Scientist: The target is the uncharacterized HTH-type transcriptional regulator PF2053 from Pyrococcus furiosus: MRRMDKVDLQLIKILSQNSRLTYRELAEMLGTTRQRVARKVDKLKKLGIIRKFTIIPNLEKLNYMYAILLIKVKATENIYQVAKVLKDHEDVKILELGVGKYNIIAHVLVPKDIKKAQEKVNDVIKEINGIEDLEVEFVSDIPKFELL

The starting minibinder is: GLSPEQEERIRILDEEIDAIDAVLIVYDNEYLPDDDDSEPQQPPAPGNTPPEIQAEINALYDRLDALDDRRADNMTDEQLVRKFFFGQ

The two are predicted to dock like this:
């Protein structure tokens, strides 16, 4: 089984900041070959460590925002079934599990119009059974977004 | 973390890896196109490497893969990630 090495971690760190570098530039930065970088990128994709190459859009300029749902599911409910419902929901863009007071955090893409945003949140919430506690936070802007 | 014996084995493996990388850098510069501006979301452009040279290159990458596996046997992925990202 192929495993990570130090160059793999350096590559992940670099790509997390800028994935618009050429293989030549990456090879120079890492002290290796373009082919080795390409093989490592392919490996990291196959292992699922690199999930995808995408962009971070400015949601505010698109007149959207996130409504963050902080959900505590009752102990009697199957949290993984609730998570599946949310994961399959078109408007849930980020889903996080396993946090302390709340065991599910969902980021719902909503319009900036607060009345329409609340309607969207209500539509998502009605798909879920077994909510013990719920808090909703509207995110007006994301001035910093870095994953590594 | 690592025992002194594990650190010495890793050091030796890293020296072998570096030596193979040095040879591969020469081949990379000789046979791959200088004008390829490909980025990680797409594969690099193929070069015009003669088949017998490509076979030698492939054997060197196979040897690197084996050395990387032997290196990983002395340091788990968890230990590597912890050391790299958290200084532990």
């Amino acid at each position: 089984m192929r495993r990570m090495d130090k160059v793999d971690l350096q590559l992940i760190k670099i790509l997390s900041q800028n994935s618009r570098l050429t293989y030549r530039e990456l090879a120079e930065m890492l002290g290796t070959t373009r082919q080795r970088v390409a093989r490592k990128v392919d490996k990291l994709k196959k292992l699922g460590i690199i999930r995808k190459f995408t962009i971070i859009p400015n949601l505010e300029k698109l007149n959207y925002m996130y409504a963050i749902l902080l959900i505590k599911v009752k102990a009697t409910e199957n949290i993984y079934q609730v998570a599946k419902v949310l994961k399959d929901h078109e408007d849930v863009k980020i889903l996080e599990l396993g946090v302390g007071k709340y065991n599910i955090i969902a980021h719902v893409l909503v319009p900036k119009d607060i009345k329409k945003a609340q309607e969207k949140v209500n539509d998502v919430i009605k798909e879920i059974n077994g909510i013990e506690d719920l808090e909703v936070e509207f995110v007006s802007d994301i001035p910093k977004f870095e994953l590594l | 973390g690592l025992s002194p014996e594990q650190e010495e084995r890793i050091r030796i493996l890293d020296e072998e890896i570096d030596a193979i990388d040095a040879v591969l850098i020469v081949y990379d510069n000789e046979y791959l196109p200088d004008d390829d501006d490909s980025e990680p979301q797409q594969p690099p452009a193929p070069g015009n490497t003669p088949p017998e040279i490509q076979a030698e290159i492939n054997a060197l990458y196979d040897r690197l893969d084996a050395l990387d596996d032997r290196r990983a046997d002395n340091m788990t992925d968890e230990q590597l990630v912890r050391k790299f990202f958290f200084g532990q």

Every structure and effect on binding here is a computational prediction, not a measurement.

Does the binder's Leu80Ile mutant enhance binding?

Colleague: Leu80, in helix 3, has no assignable partners, because the starting design can't be placed reliably on the target. And no, predicted binding is essentially unaltered. The mutant's placement is uncertain too, so the start remains the baseline.

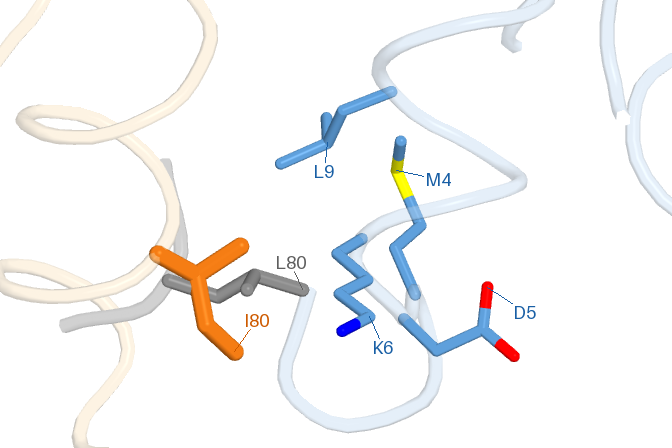
Leu80Ile with target Met4, Asp5, Lys6 and Leu9, showing the old side chain in gray, the new in orange and target residues in blue. In every panel, a dashed line is a polar contact in that particular model; a bond that most other predictions lack is treated as absent in the text.

Scientist: Is Pro44Met, in the binder's loop, harmful or helpful?

Colleague: The proline's partners are likewise unknown. Slightly helpful, the prediction suggests, and this becomes the baseline. The binder now has a defined placement, with Met44 against target Tyr23, Arg34, Gln35 and Ala38. A longer hydrophobic side chain probably reaches this patch better.

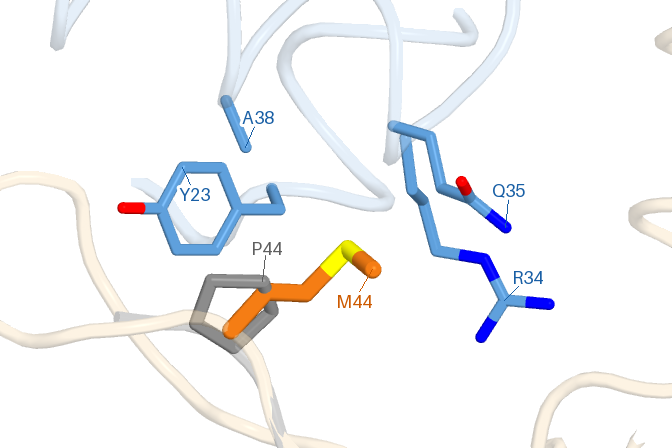
Pro44Met with target Tyr23, Arg34, Gln35 and Ala38.

Scientist: Loop residue Ser38 rests against target Tyr23, and their backbones hydrogen-bond. How's binding affected by Ser38Met?

Colleague: It isn't, really, as modelled, so serine stays. Methionine keeps both interactions, as one might expect when the hydrogen bond doesn't involve the side chain.

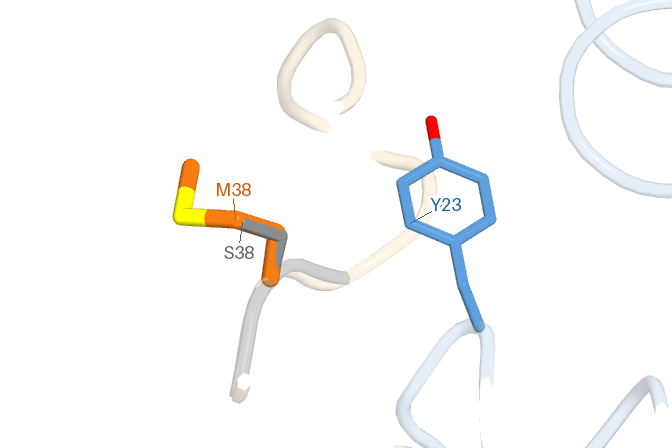
Ser38Met with target Tyr23.

Scientist: Asp73, in helix 2, only grazes target Arg3. Does Asp73Gln enhance binding?

Colleague: No, computed binding is about the same, and aspartate stays. Gln73 has no consistent partner on the target, and the marginal contact it gives up was probably worth little.

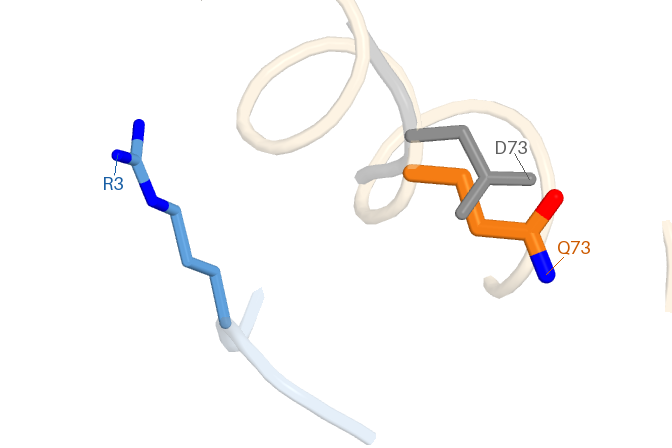
Asp73Gln with target Arg3.

Scientist: In the loop, Glu39 lies against target Arg20, Leu21 and Thr22, forming a salt bridge with that arginine. Is Glu39Phe harmful or helpful?

Colleague: Harmful, by the prediction, so it's dropped. The binder no longer settles reliably on the target. A rigid aromatic ring may fit poorly here, though there are no dependable contacts to confirm that.

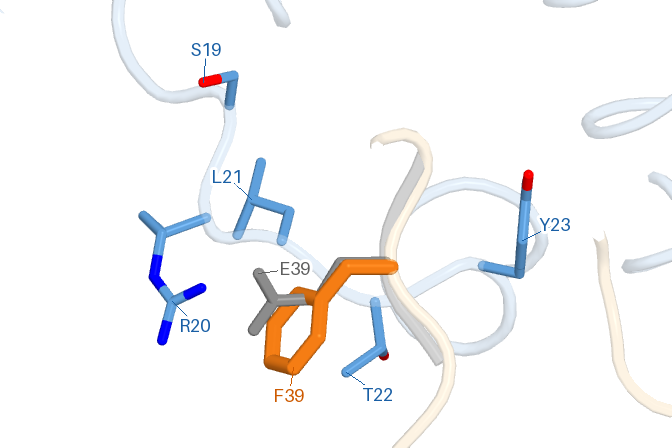
Glu39Phe with target Ser19 through Tyr23.

Scientist: Starting from that same salt-bridged glutamate, how's binding affected by Glu39Arg?

Colleague: Positively, in the prediction, making this the baseline. Arg39 touches target Arg20 and Thr22 and hydrogen-bonds to the Arg20 backbone, despite the neighboring positive charges. Binder Pro40 gains contact with target Tyr23, and binder Gln41 hydrogen-bonds to target Ser19. A better-seated loop may outweigh the lost salt bridge.

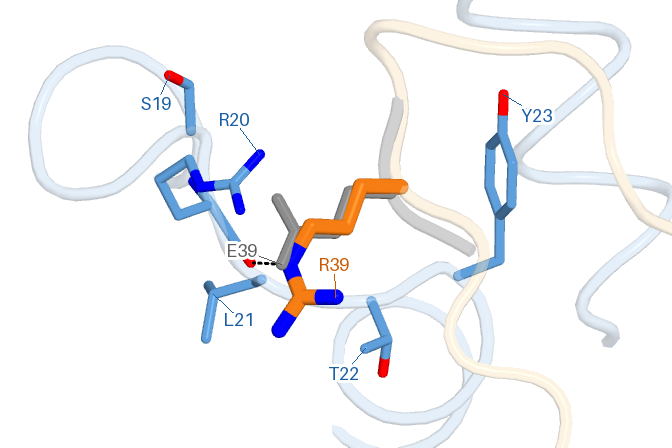
Glu39Arg with target Ser19 through Tyr23.

Scientist: Ala72, in helix 2, sits against target Arg3 and Asp5, its backbone hydrogen-bonded to Arg3. Does Ala72Trp enhance binding?

Colleague: No, it reduces predicted binding, so alanine stays. Tryptophan leans on target Arg2 instead. New hydrogen bonds appear elsewhere, but binder Asp14 and Asp62 lose their salt bridges to target Lys6 and Arg39. The bulky ring probably shifts how the helices sit.

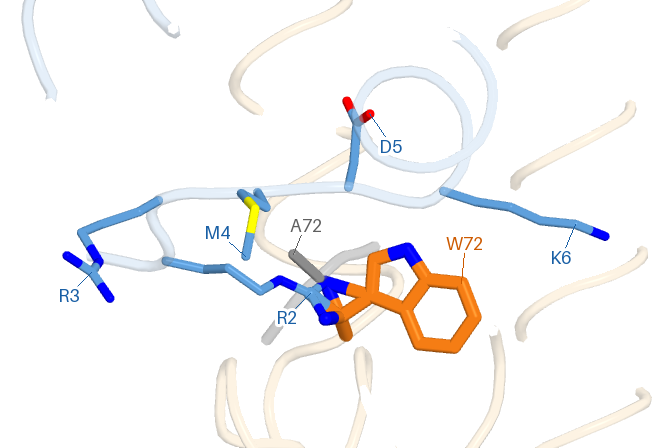
Ala72Trp with target Arg2 through Lys6.

Scientist: Ile25, in helix 1, contacts target Thr32 and Thr33. Is Ile25Leu harmful or helpful?

Colleague: Neither, apparently, in the model, and the baseline holds. Leucine just brushes target Thr33. Binder Asp21 loses polar contacts while binder Asp28 gains hydrogen bonds to the target's backbone, so the changes may cancel.

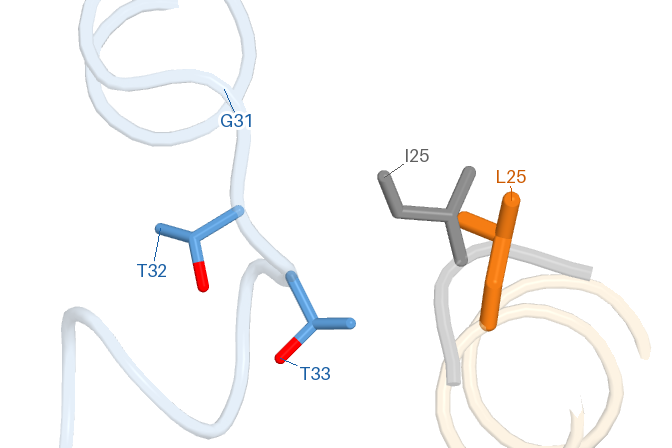
Ile25Leu with target Gly31, Thr32 and Thr33.

Scientist: Asp68, in helix 2, forms salt bridges with target Arg36 and Lys40, but also touches the similarly charged target Asp5. How's binding affected by Asp68Tyr?

Colleague: Negatively, as computed, so aspartate is retained. Tyrosine touches target Asp5 and Arg36 and hydrogen-bonds to the latter, but a neutral side chain can't form salt bridges. Those likely matter more than relieving the repulsion.

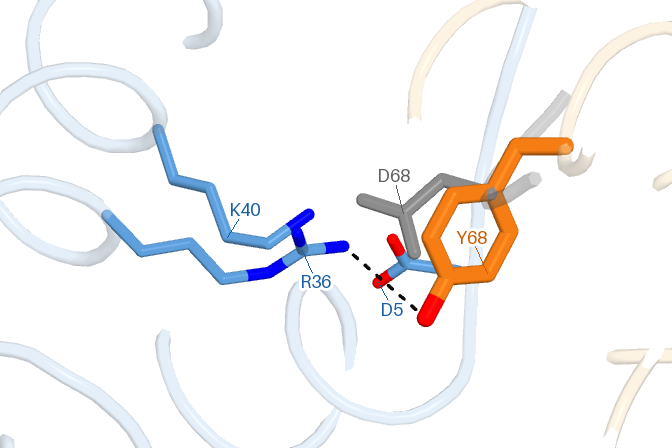
Asp68Tyr with target Asp5, Arg36 and Lys40.

Scientist: Phe84, in helix 3, rests on target Lys6 and Leu9. Does Phe84Tyr enhance binding?

Colleague: Yes, it enhances predicted binding and joins the baseline. Tyrosine has the same partners, and salt bridges disappear elsewhere, so the contacts don't explain the gain. Possibly its hydroxyl suits a partly exposed site while the ring preserves the packing.

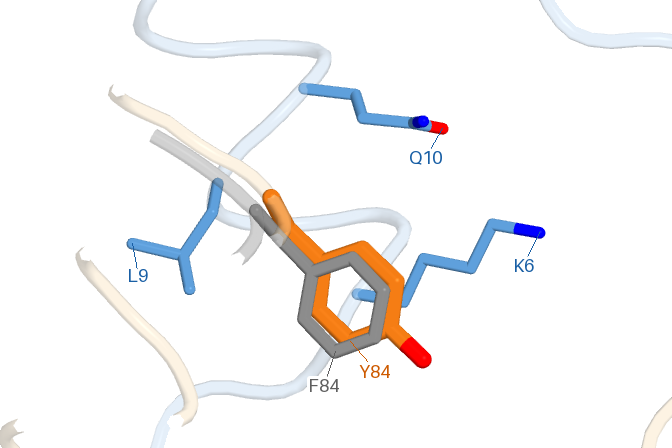
Phe84Tyr with target Lys6, Leu9 and Gln10.

Scientist: Its neighbor Phe85 meets target Ile12, Lys13 and Leu148, with a hydrogen bond from its backbone to Lys13. Is Phe85Leu harmful or helpful?

Colleague: Helpful, according to the prediction, and it's carried forward. Leucine touches the same residues without the hydrogen bond. A smaller, branched side chain may fit this largely aliphatic surface more comfortably than a flat ring.

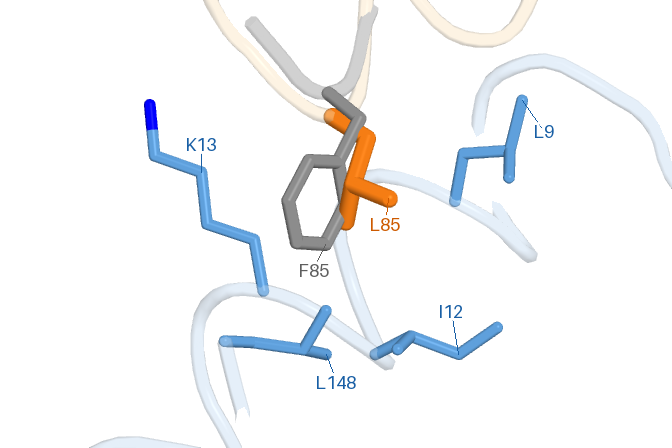
Phe85Leu with target Leu9, Ile12, Lys13 and Leu148.

Scientist: Loop residue Gln42 hydrogen-bonds through its backbone to target Tyr23. How's binding affected by Gln42Phe?

Colleague: Hardly at all, as modelled, so the baseline is unchanged. Phenylalanine keeps that bond and adds no contact of its own, suggesting the side chain contributes little.

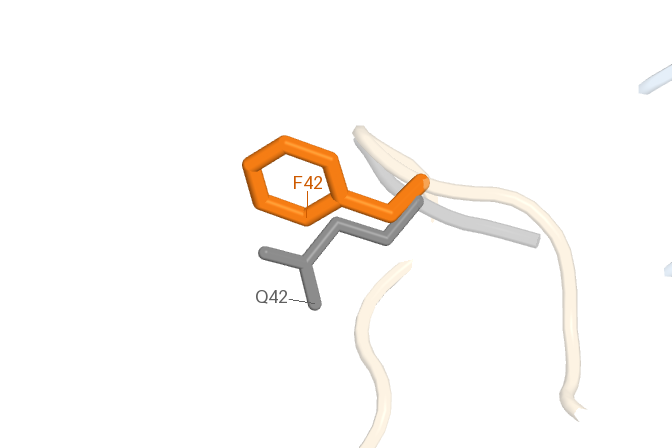
Gln42Phe, with no target residue near enough to be drawn.

Scientist: Back at Ser38, with its packing and backbone pairing against target Tyr23, does Ser38Gln enhance binding?

Colleague: No, predicted binding is practically unaltered, and serine stays. Glutamine preserves both interactions, and a new salt bridge between binder Asp34 and target Arg24 brings no evident benefit. With serine, methionine and glutamine faring alike, the backbone probably does the work.

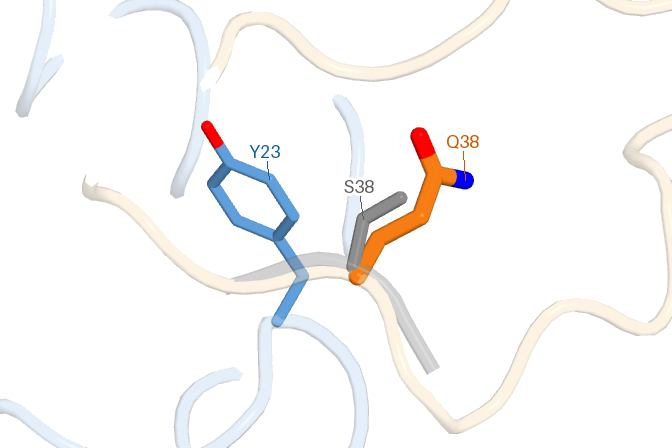
Ser38Gln with target Tyr23.

Scientist: Is Asp21Asn + Gln42Glu + Met44Leu + Tyr61Asp harmful or helpful?

Colleague: Beforehand, Asp21 in helix 1 hydrogen-bonds to target Thr32 and forms a salt bridge with target Arg36. In the loop, Gln42 has its backbone bond to target Tyr23, and Met44 covers target Tyr23, Arg34, Gln35 and Ala38. Tyr61, in helix 2, hydrogen-bonds to target Thr33 and lies against target Gln35, Arg36 and Arg39.

The combination is predicted to be slightly helpful and becomes the baseline. Asn21 keeps its bond to target Thr32 but loses the salt bridge, while Glu42 and Leu44 retain their predecessors' contacts. Asp61 gives up the tyrosine's contacts for a salt bridge and a backbone hydrogen bond to target Arg36, which now also pairs with binder Asp65. Regrouping the acids around that arginine may help, but no single replacement can be credited.

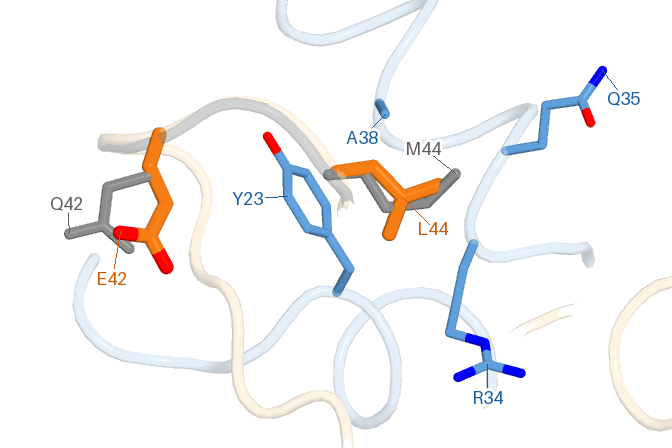
Met44Leu + Gln42Glu with target Tyr23, Arg34, Gln35 and Ala38.

Scientist: The binder's Arg39 touches target Arg20 and Thr22 and hydrogen-bonds to the Arg20 backbone. How's binding affected by Arg39Leu?

Colleague: It isn't, really, in the prediction, so arginine stays. Leucine keeps the packing while shedding both the hydrogen bond and the charge repulsion, and salt bridges appear elsewhere. Arginine's earlier advantage may therefore owe more to fit, or to removing glutamate, than to positive charge.

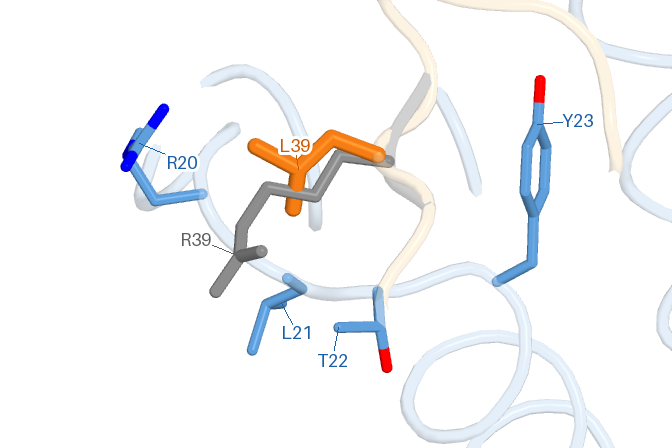
Arg39Leu with target Arg20, Leu21, Thr22 and Tyr23.

Scientist: Which design ranks best overall?

Colleague: The one carrying Asp21Asn + Glu39Arg + Gln42Glu + Pro44Leu + Tyr61Asp + Phe84Tyr + Phe85Leu. It is predicted to bind far better than the start, with a confidently modelled interface.

Its sequence is: GLSPEQEERIRILDEEIDAINAVLIVYDNEYLPDDDDSRPQEPLAPGNTPPEIQAEINALDDRLDALDDRRADNMTDEQLVRKYLFGQ

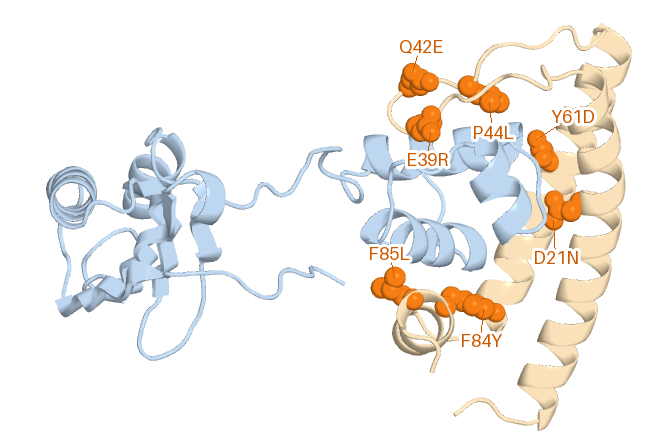
The whole final complex, with the target pale blue, the binder pale orange and side chains that differ from the start as orange spheres.

Scientist: So what does this target want from a binder?

Colleague: The predictions favor acidic side chains facing its basic surface. Binder Asp61, Asp65 and Asp68 surround target Arg36, with Asp68 also reaching target Lys40. Binder Asp14 and Asp28 pair with target Lys6 and Arg34 respectively, and binder Asp73 and Asp77 with target Arg3, though most of these acids aren't tested individually.

They also favor moderately sized hydrophobic contacts: methionine or leucine at binder position 44 beside target Tyr23 and Ala38, leucine at 85 against target Ile12 and Leu148, and tyrosine at 84 over target Lys6 and Leu9. The binder's loop follows target Ser19 to Arg24, with arginine or leucine suiting position 39. Positions 38 and 42 bond through their backbones and tolerate varied side chains.

On the binder, the predictions argue against glutamate at 39, and against phenylalanine at 39, tyrosine at 68 or tryptophan at 72, where a large ring appears to disturb the fit or cost salt bridges.